# A helical minibinder against a Streptomyces OmpR/PhoB-type domain

The starting design was a 68-residue minibinder that laid two helices against its target, an OmpR/PhoB-type domain-containing protein from Streptomyces.

Starting design: NEYEEELMEDLEILRGVAEEIIELLRKVIAEGGRDKRLIKKLKYRIQLFIEFSREVVKYHLKILKKAQ

Target: MYRVNGLVVDCAIRRASVDGRHLSLTCMEFELIAHLAAYPDRVHTRRRLMELVWQQAPMGDLRTVDVHIARLRRKLGPDHRALIRTVRRIGYALNPQLVPGNRSGNTA

Predicted structure:
């Protein structure tokens, strides 16, 4: 069972939720979010994700990763899409709503 | 704004897939269409581009509708 902020990934029953809301994921979408959640805050290159999640040597198809990340972000919804951080020109990481409370921050 | 950034990200992804299609097509042409593995990969790239393009349009039109 992986927990990163409000994201919960249960690999035994292959279910994911965010703040209690079930995520309806395809097989590859689940495998991708589960891998990210297993190694939180690690930057995963597109190449490594193709190798480890798609179990394929990358052969000019690294944008498959980007498409699946975009799909995941949409399913997470606007309040939680920031859970997946883009590291420009490198890849992706789960990230930084370690304390999801104070979204208003600086309301003076 | 956040909406414009999200659309730009999707368009950047689409541009990247299109670049992959172009590169793969150049290889297919250079080999005279004899490598069926390359043709299969080209077909999958084109399909991915079409499918994701539809998703991008659907998603962003949905947002624009709700903003009215």
């Amino acid at each position: 069972m992986y927990r990163v902020n409000g994201l919960v990934v249960d690999c035994a029953i292959r279910r994911a939720s965010v703040d209690g809301r079930h995520l309806s994921l395809t097989c590859m979408e689940f495998e991708l979010i589960a891998h990210l959640a297993a190694y939180p805050d690690r930057v995963h290159t597109r190449r490594r994700l193709m190798e480890l999640v798609w179990q394929q040597a990358p052969m000019g198809d690294l944008r498959t990763v980007d498409v699946h990340i975009a799909r995941l972000r949409r399913k997470l919804g606007p309040d939680h899409r920031a859970l997946i951080r883009t590291v420009r020109r490198i890849g992706y990481a789960l990230n930084p709503q370690l304390v999801p409370g104070n979204r208003s921050g600086n309301t003076a | 704004n956040e909406y414009e950034e999200e659309l730009m990200e999707d368009l950047e992804i689409l541009r990247g897939v299109a670049e992959e299609i172009i590169e793969l097509l150049r290889k297919v042409i250079a080999e005279g269409g004899r490598d069926k593995r390359l043709i299969k990969k080209l077909k999958y790239r084109i399909q991915l581009f079409i499918e994701f393009s539809r998703e991008v349009v659907k998603y962003h039109l949905k947002i624009l509708k709700k903003a009215q």

Every structure and binding effect described here was inferred by computation, not observed in an experiment.

Along the binder's first helix, E6 and E9 paired with target R81, and D10 with target R74. Binder I13 and V17 rested on the target helix that begins at L62, and E20 reached its first turn. The binder's second helix ran back alongside, from K41 on the target's loop residue M59, through L48 and F52 around target V67, to Y59 on target R74.

## Along the target's arginine-rich face

Trial 1 made the mutation E6D, shortening a glutamate that lay against target R81 and formed a salt bridge with it. On this prediction, E6D would leave binding about the same. Aspartate kept the salt bridge, and the lost packing apparently mattered little.

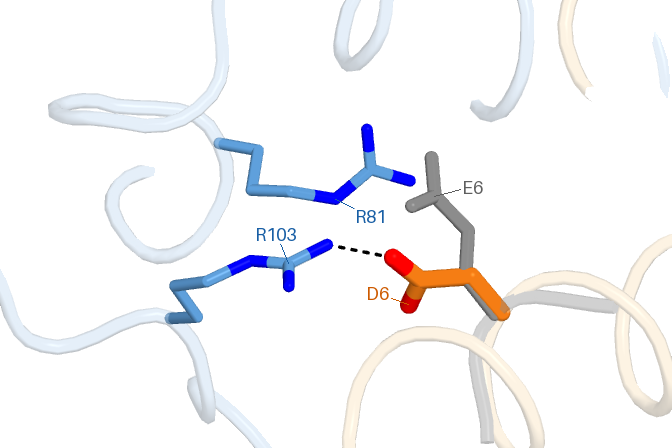
E6D beside target R81 and R103, with the old side chain gray, the new one orange and target residues blue. In every panel, a dashed line is a polar contact in that particular model; the text goes by what most predictions agree on, which may be fewer bonds.

Trial 2 introduced I13Y, where the isoleucine touched target D66 and V67. For this variant, predicted affinity fell sharply relative to the starting design. No reliable placement of the binder emerged, so any explanation is tentative, but tyrosine may have been too large for the space against the target helix.

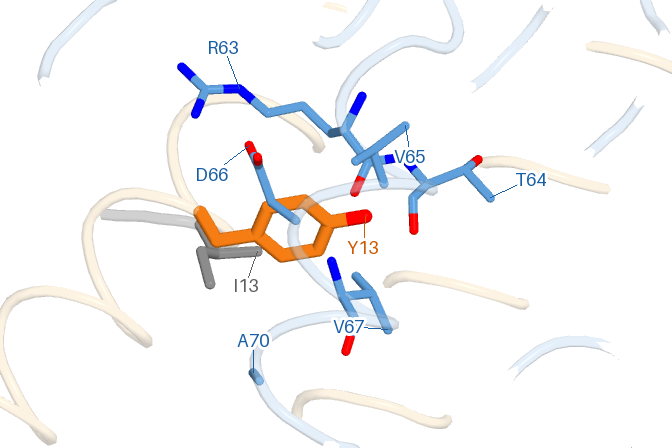
I13Y laid onto the earlier design's pose, with target R63, T64, V65, D66, V67 and A70.

Trial 3 tested V56K in the second helix, at a valine that only grazed target R74. The result was a probable large impairment of binding. The complex could not be modelled with confidence. A long, positive side chain plausibly fitted poorly so near the target's arginines.

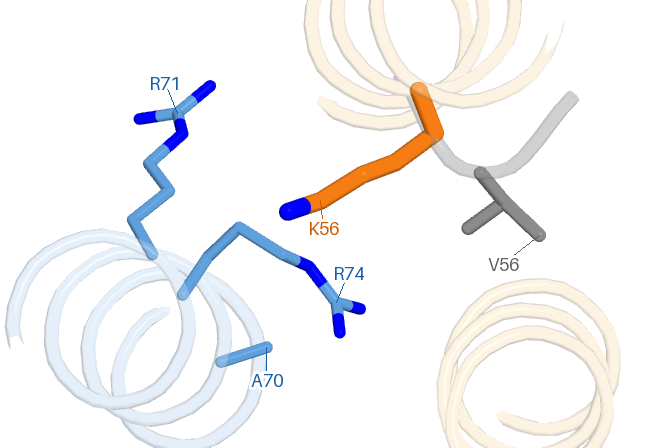
V56K near target A70, R71 and R74.

Trial 4 made E20I. The glutamate lay against target G60, D61 and R63 and hydrogen-bonded to the backbone of L62 and R63. Against the best design so far, E20I was predicted to lose heavily on binding. Isoleucine still touched target D61 and R63 but made neither hydrogen bond. The first turn of a helix exposes backbone NH groups, which a carboxylate can satisfy and a hydrocarbon cannot, and this probably explained the loss.

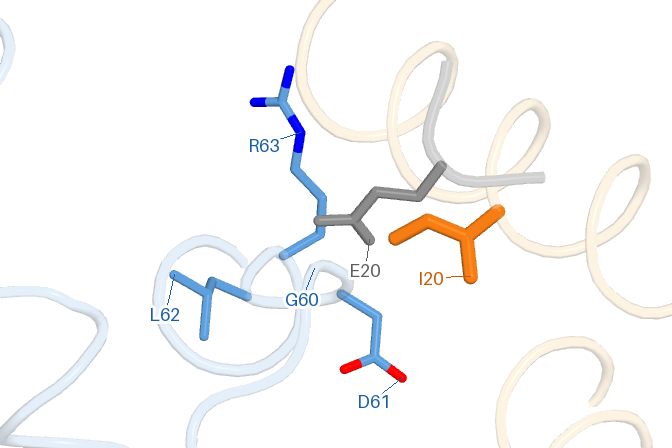
E20I beside target G60, D61, L62 and R63.

Trial 5 reversed a charge with E6R, at the glutamate paired with target R81. The mutated binder was expected to bind about as well as before. Arginine still leaned on target R81 despite their like charges, suggesting that this particular salt bridge contributed little.

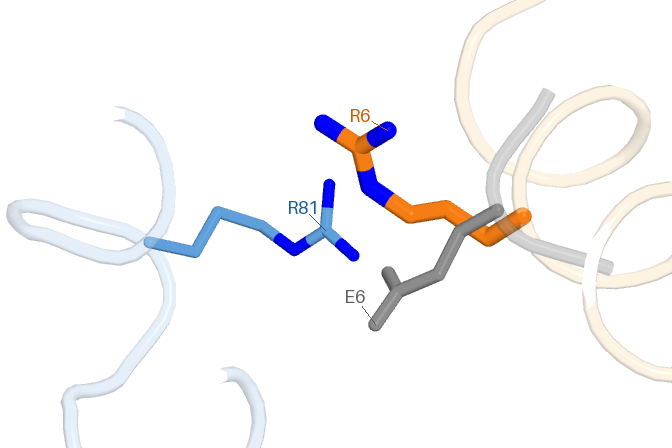
E6R beside target R81.

Trial 6 tested E55Y, replacing the second helix's salt-bridge partner for target R71. On this prediction, E55Y would make binding much weaker. The variant had no dependable pose, and the lost charge, the added bulk or both could have been responsible.

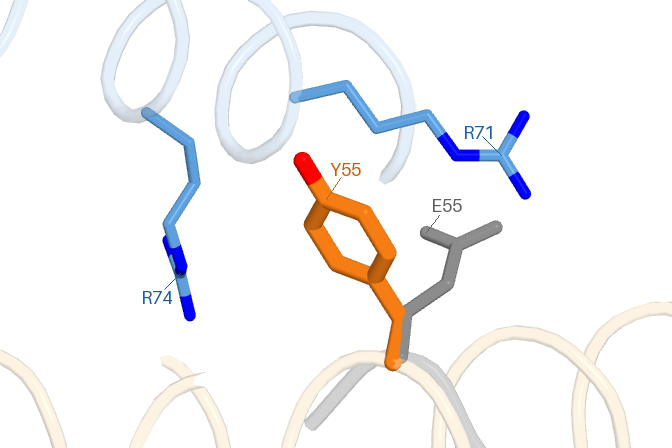
E55Y near target R71 and R74.

Trial 7 made Y59H, at the tyrosine resting on target R74. Predicted affinity rose relative to the best design so far, and Y59H was carried forward. Histidine rested on the same arginine, so the contacts did not explain the gain, although a smaller ring may have been easier to accommodate.

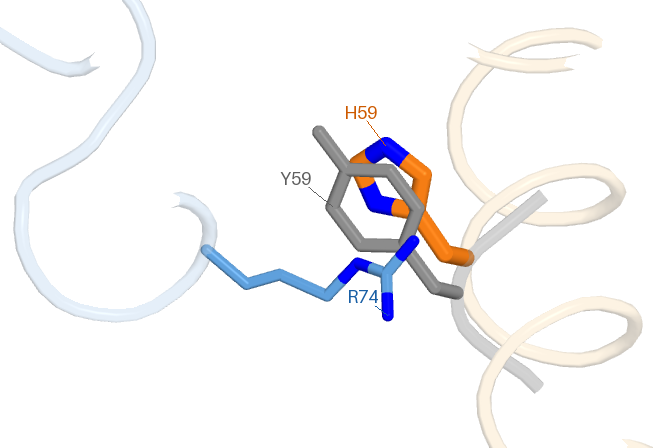
Y59H beside target R74.

## The hydrophobic center and the start of the target helix

Trial 8 introduced F52E into the design carrying H59. The phenylalanine covered target V67 and A70. The computed outcome was a severe impairment of binding. No trustworthy arrangement of the two proteins was found. Glutamate would remove a broad nonpolar contact and put a charge against side chains unable to replace its surrounding water, a likely double cost.

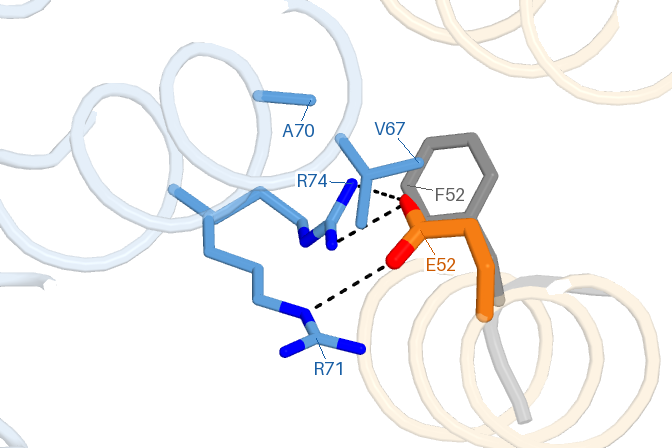
F52E with target V67, A70, R71 and R74.

Trial 9 placed E20I in that same design, where the glutamate still touched target G60, D61 and R63 and bonded to the backbone of L62 and R63. Against the best design so far, the variant was predicted to lose on binding. Isoleucine retained contact with target D61 and R63, again pointing to the missing hydrogen bonds as the cause.

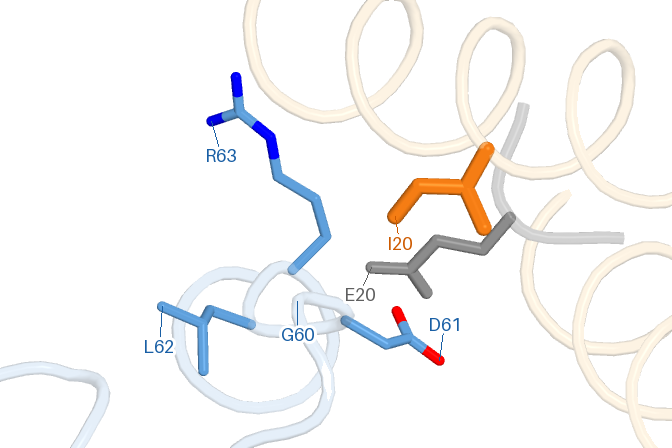
E20I with target G60, D61, L62 and R63.

## The ends of the binder's helices

Trial 10 made E2D near the binder's N terminus, where the glutamate had no consistent contact with the target. In the model, the binder held the target about as well either way. Aspartate found no lasting partner either, as suited a conservative change outside the interface.

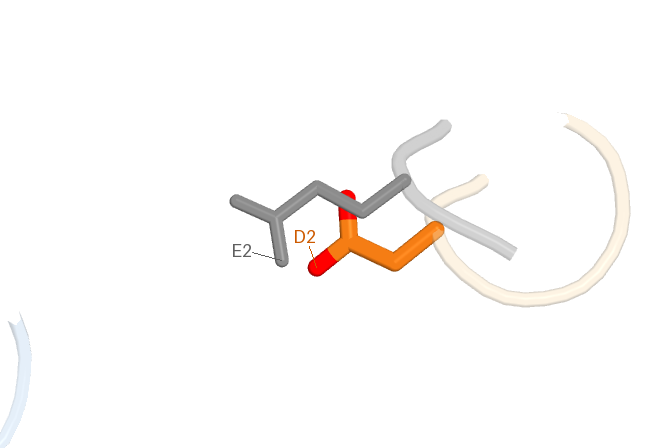
E2D, with no target residue close enough to be drawn.

Trial 11 tested A67Q near the binder's C terminus, at an alanine that also lacked a regular target contact. On this prediction, A67Q would make binding stronger, and it joined Y59H in the best design so far. Glutamine made no steady contact of its own, leaving the gain unexplained by the interface.

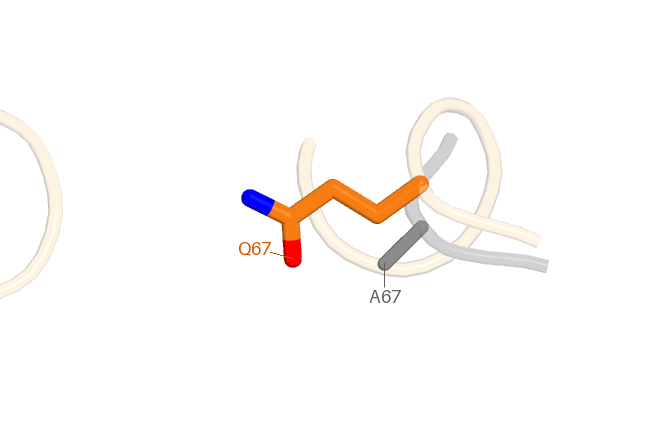
A67Q, with no target residue near enough to show.

## Around the target loop at M59

Trial 12 applied E20I to the design with H59 and Q67. The glutamate had kept its packing and its hydrogen bonds to the backbone of target L62 and R63. Modelled affinity fell steeply relative to the best design so far. Isoleucine touched only target R63. Binder K41 also lost a salt bridge to target D61, while binder R45 gained one there and gave up its hydrogen bond to target T64. The glutamate may therefore have helped position its neighbors as well.

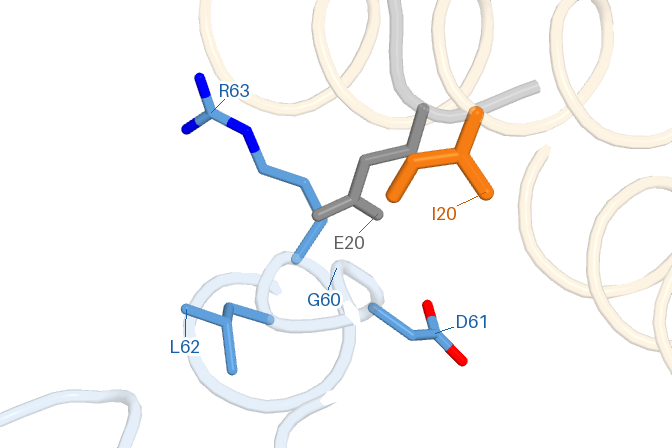
E20I next to target G60, D61, L62 and R63.

Trial 13 made R37F, at an arginine that just brushed target M59. For binding, the prediction was a probable wash. Phenylalanine can pack well against methionine, but here it formed no persistent target contact, so its nonpolar surface apparently went unused.

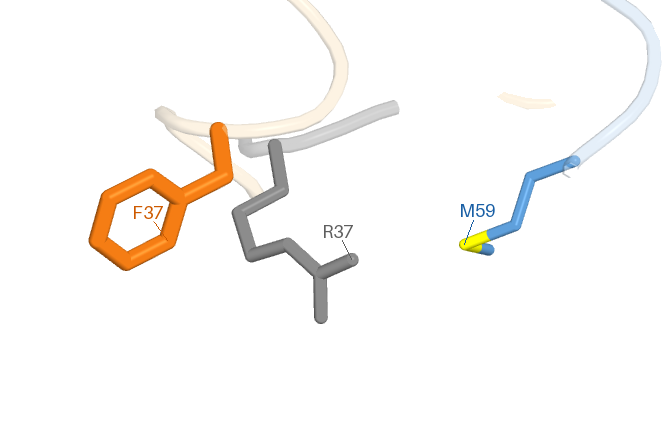
R37F near target M59.

## The acids facing target R71 and R74

Trial 14 tested E55Q, swapping the acid paired with target R71 for an amide of similar size. Against the best design so far, E55Q was expected to lose by a wide margin on binding. Glutamine hydrogen-bonded to target R71. Elsewhere, binder R45 moved its hydrogen bond from target T64 to the backbone of M59, and binder L48 gained contact with target T64. Since both glutamine and tyrosine fared badly, negative charge was probably what position 55 needed.

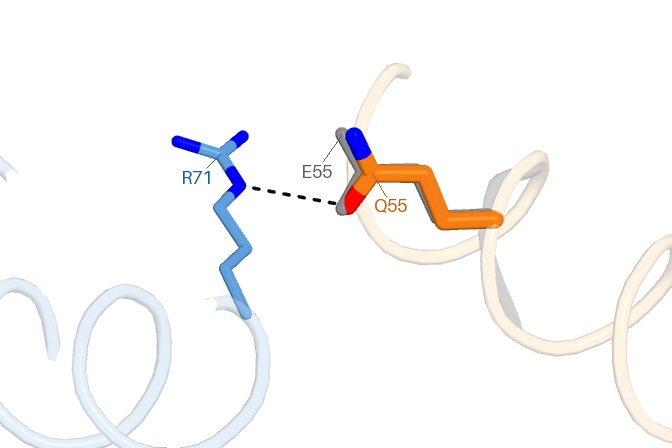
E55Q beside target R71.

Trial 15 introduced D10Y, at an aspartate salt-bridged to target R74. The mutation was predicted to make the binder hold the target far less well. Tyrosine lay on target A70 and hydrogen-bonded to R81, while binder E55 picked up a salt bridge to target R74. These new contacts apparently could not replace the original charge pair.

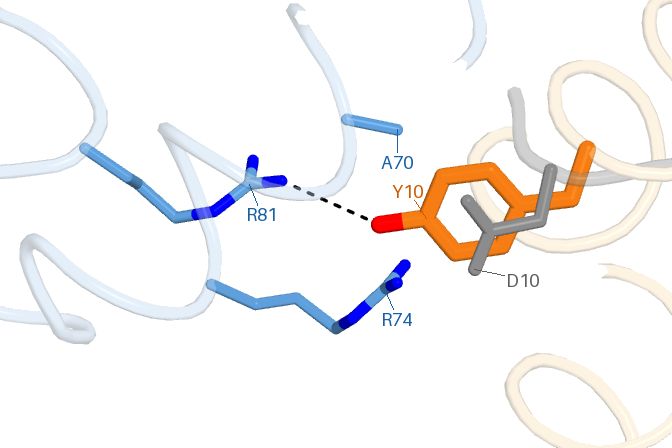
D10Y with target A70, R74 and R81.

Trial 16 made E6N. In the best design so far, this glutamate paired with target R74 instead of R81. On this prediction, E6N would make binding weaker. Asparagine hydrogen-bonded to target R81 and lacked the bridge to R74. Charge alone was an incomplete explanation, because both aspartate and arginine had been tolerated in the starting design. The acid may have mattered more once its partner changed, or asparagine may simply have suited this helix less well.

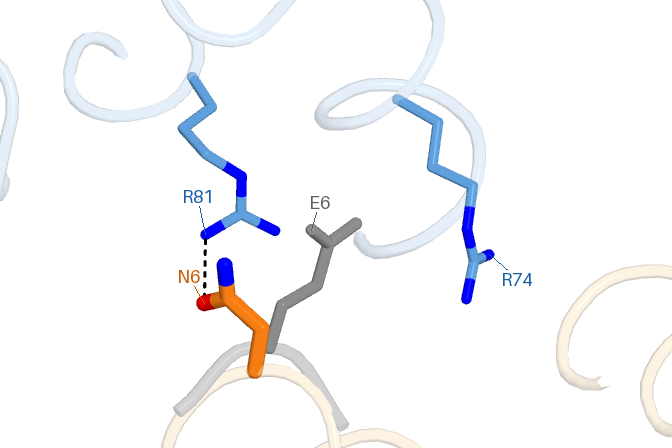
E6N near target R74 and R81.

## Beside target D61

Trial 17 tested R45H, at an arginine that lay against target D61 and hydrogen-bonded to T64. Computed affinity rose relative to the best design so far, and R45H was kept alongside Y59H and A67Q. Histidine stayed against target D61 without that hydrogen bond, and binder L48 gained packing on target T64. A compact side chain may have allowed a closer fit, though the same L48 contact had appeared with E55Q and was no guarantee of improvement.

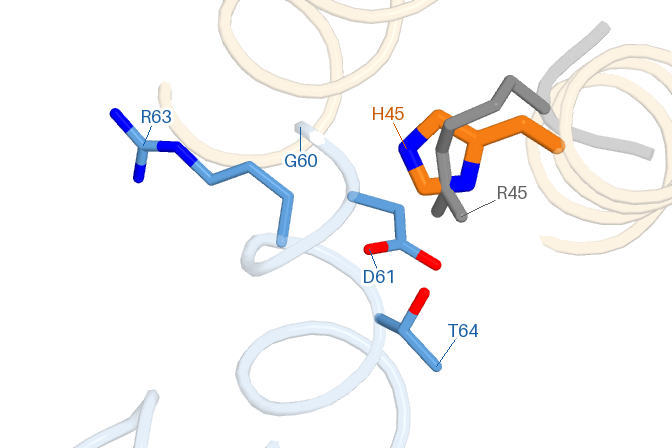
R45H with target G60, D61, R63 and T64.

Trial 18 made E20R, reversing the charge that sat by target G60, D61 and R63 and bonded to the backbone of L62 and R63. The model indicated a probable impairment of binding. Arginine formed a salt bridge with target D61, and binder Y44 gained contacts with target A57, M59 and G60. However, the backbone bonds disappeared, and binder V17, L38 and K41 lost contacts with target R63, M59 and Q56, respectively. Like isoleucine, arginine has no side-chain acceptor for backbone NH groups, which was likely their shared defect.

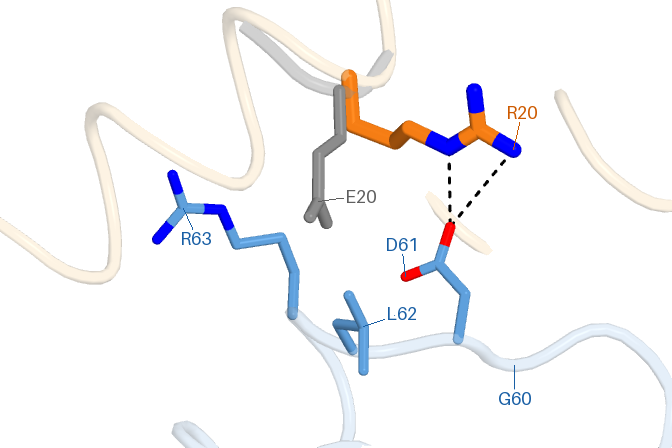
E20R beside target G60, D61, L62 and R63.

## The rim at target R103

Trial 19 made E2D in a design where the glutamate now lay against target R103 and formed a salt bridge with it. Against the best design so far, E2D was predicted to roughly tie on binding, and it was not adopted. Aspartate had no stable target contact, suggesting that this peripheral salt bridge was dispensable.

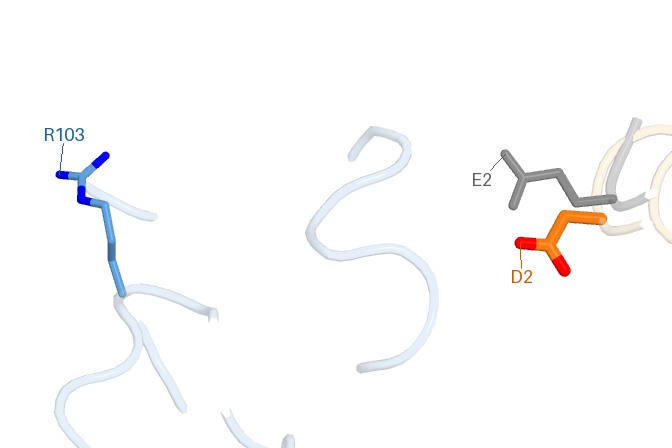
E2D near target R103.

## The interface as a whole

The best design overall carried R45H, Y59H and A67Q. It was predicted to bind far better than the starting design, and its interface was modelled with confidence.

Final design: NEYEEELMEDLEILRGVAEEIIELLRKVIAEGGRDKRLIKKLKYHIQLFIEFSREVVKHHLKILKKQQ

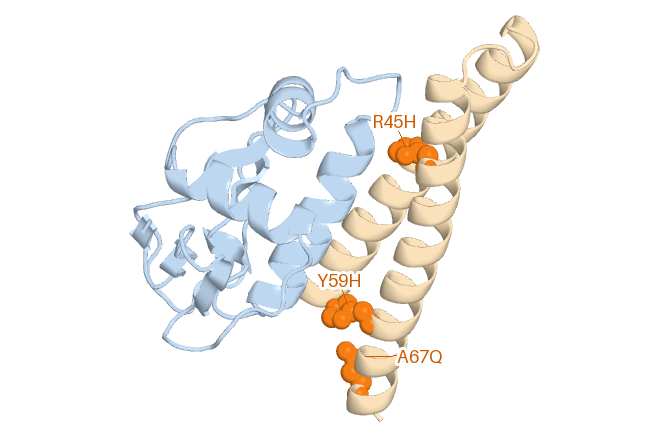
The whole final complex, with the target pale blue, the binder pale orange and the side chains changed by R45H, Y59H and A67Q as orange spheres.

The predictions favored a nonpolar center over target V67 and A70, with isoleucine at binder position 13 and phenylalanine at 52. Binder V17 and L48 packed nearby but were never varied. Around that center, three binder acids appeared to carry the interface: E20 for the backbone of target L62 and R63, D10 for target R74, and E55 for target R71. Histidine was preferred to the larger original residues at binder positions 45 and 59, and glutamine to alanine at 67, for reasons the contacts did not settle. Positions 2 and 37 tolerated the changes tried, while position 6 gave mixed results.

The predictions argued against tyrosine at binder position 13, an acid at 52, lysine at 56 and asparagine at 6. They also consistently disfavored giving up the carboxylates at 10, 20 and 55, even when the replacement made new contacts of its own.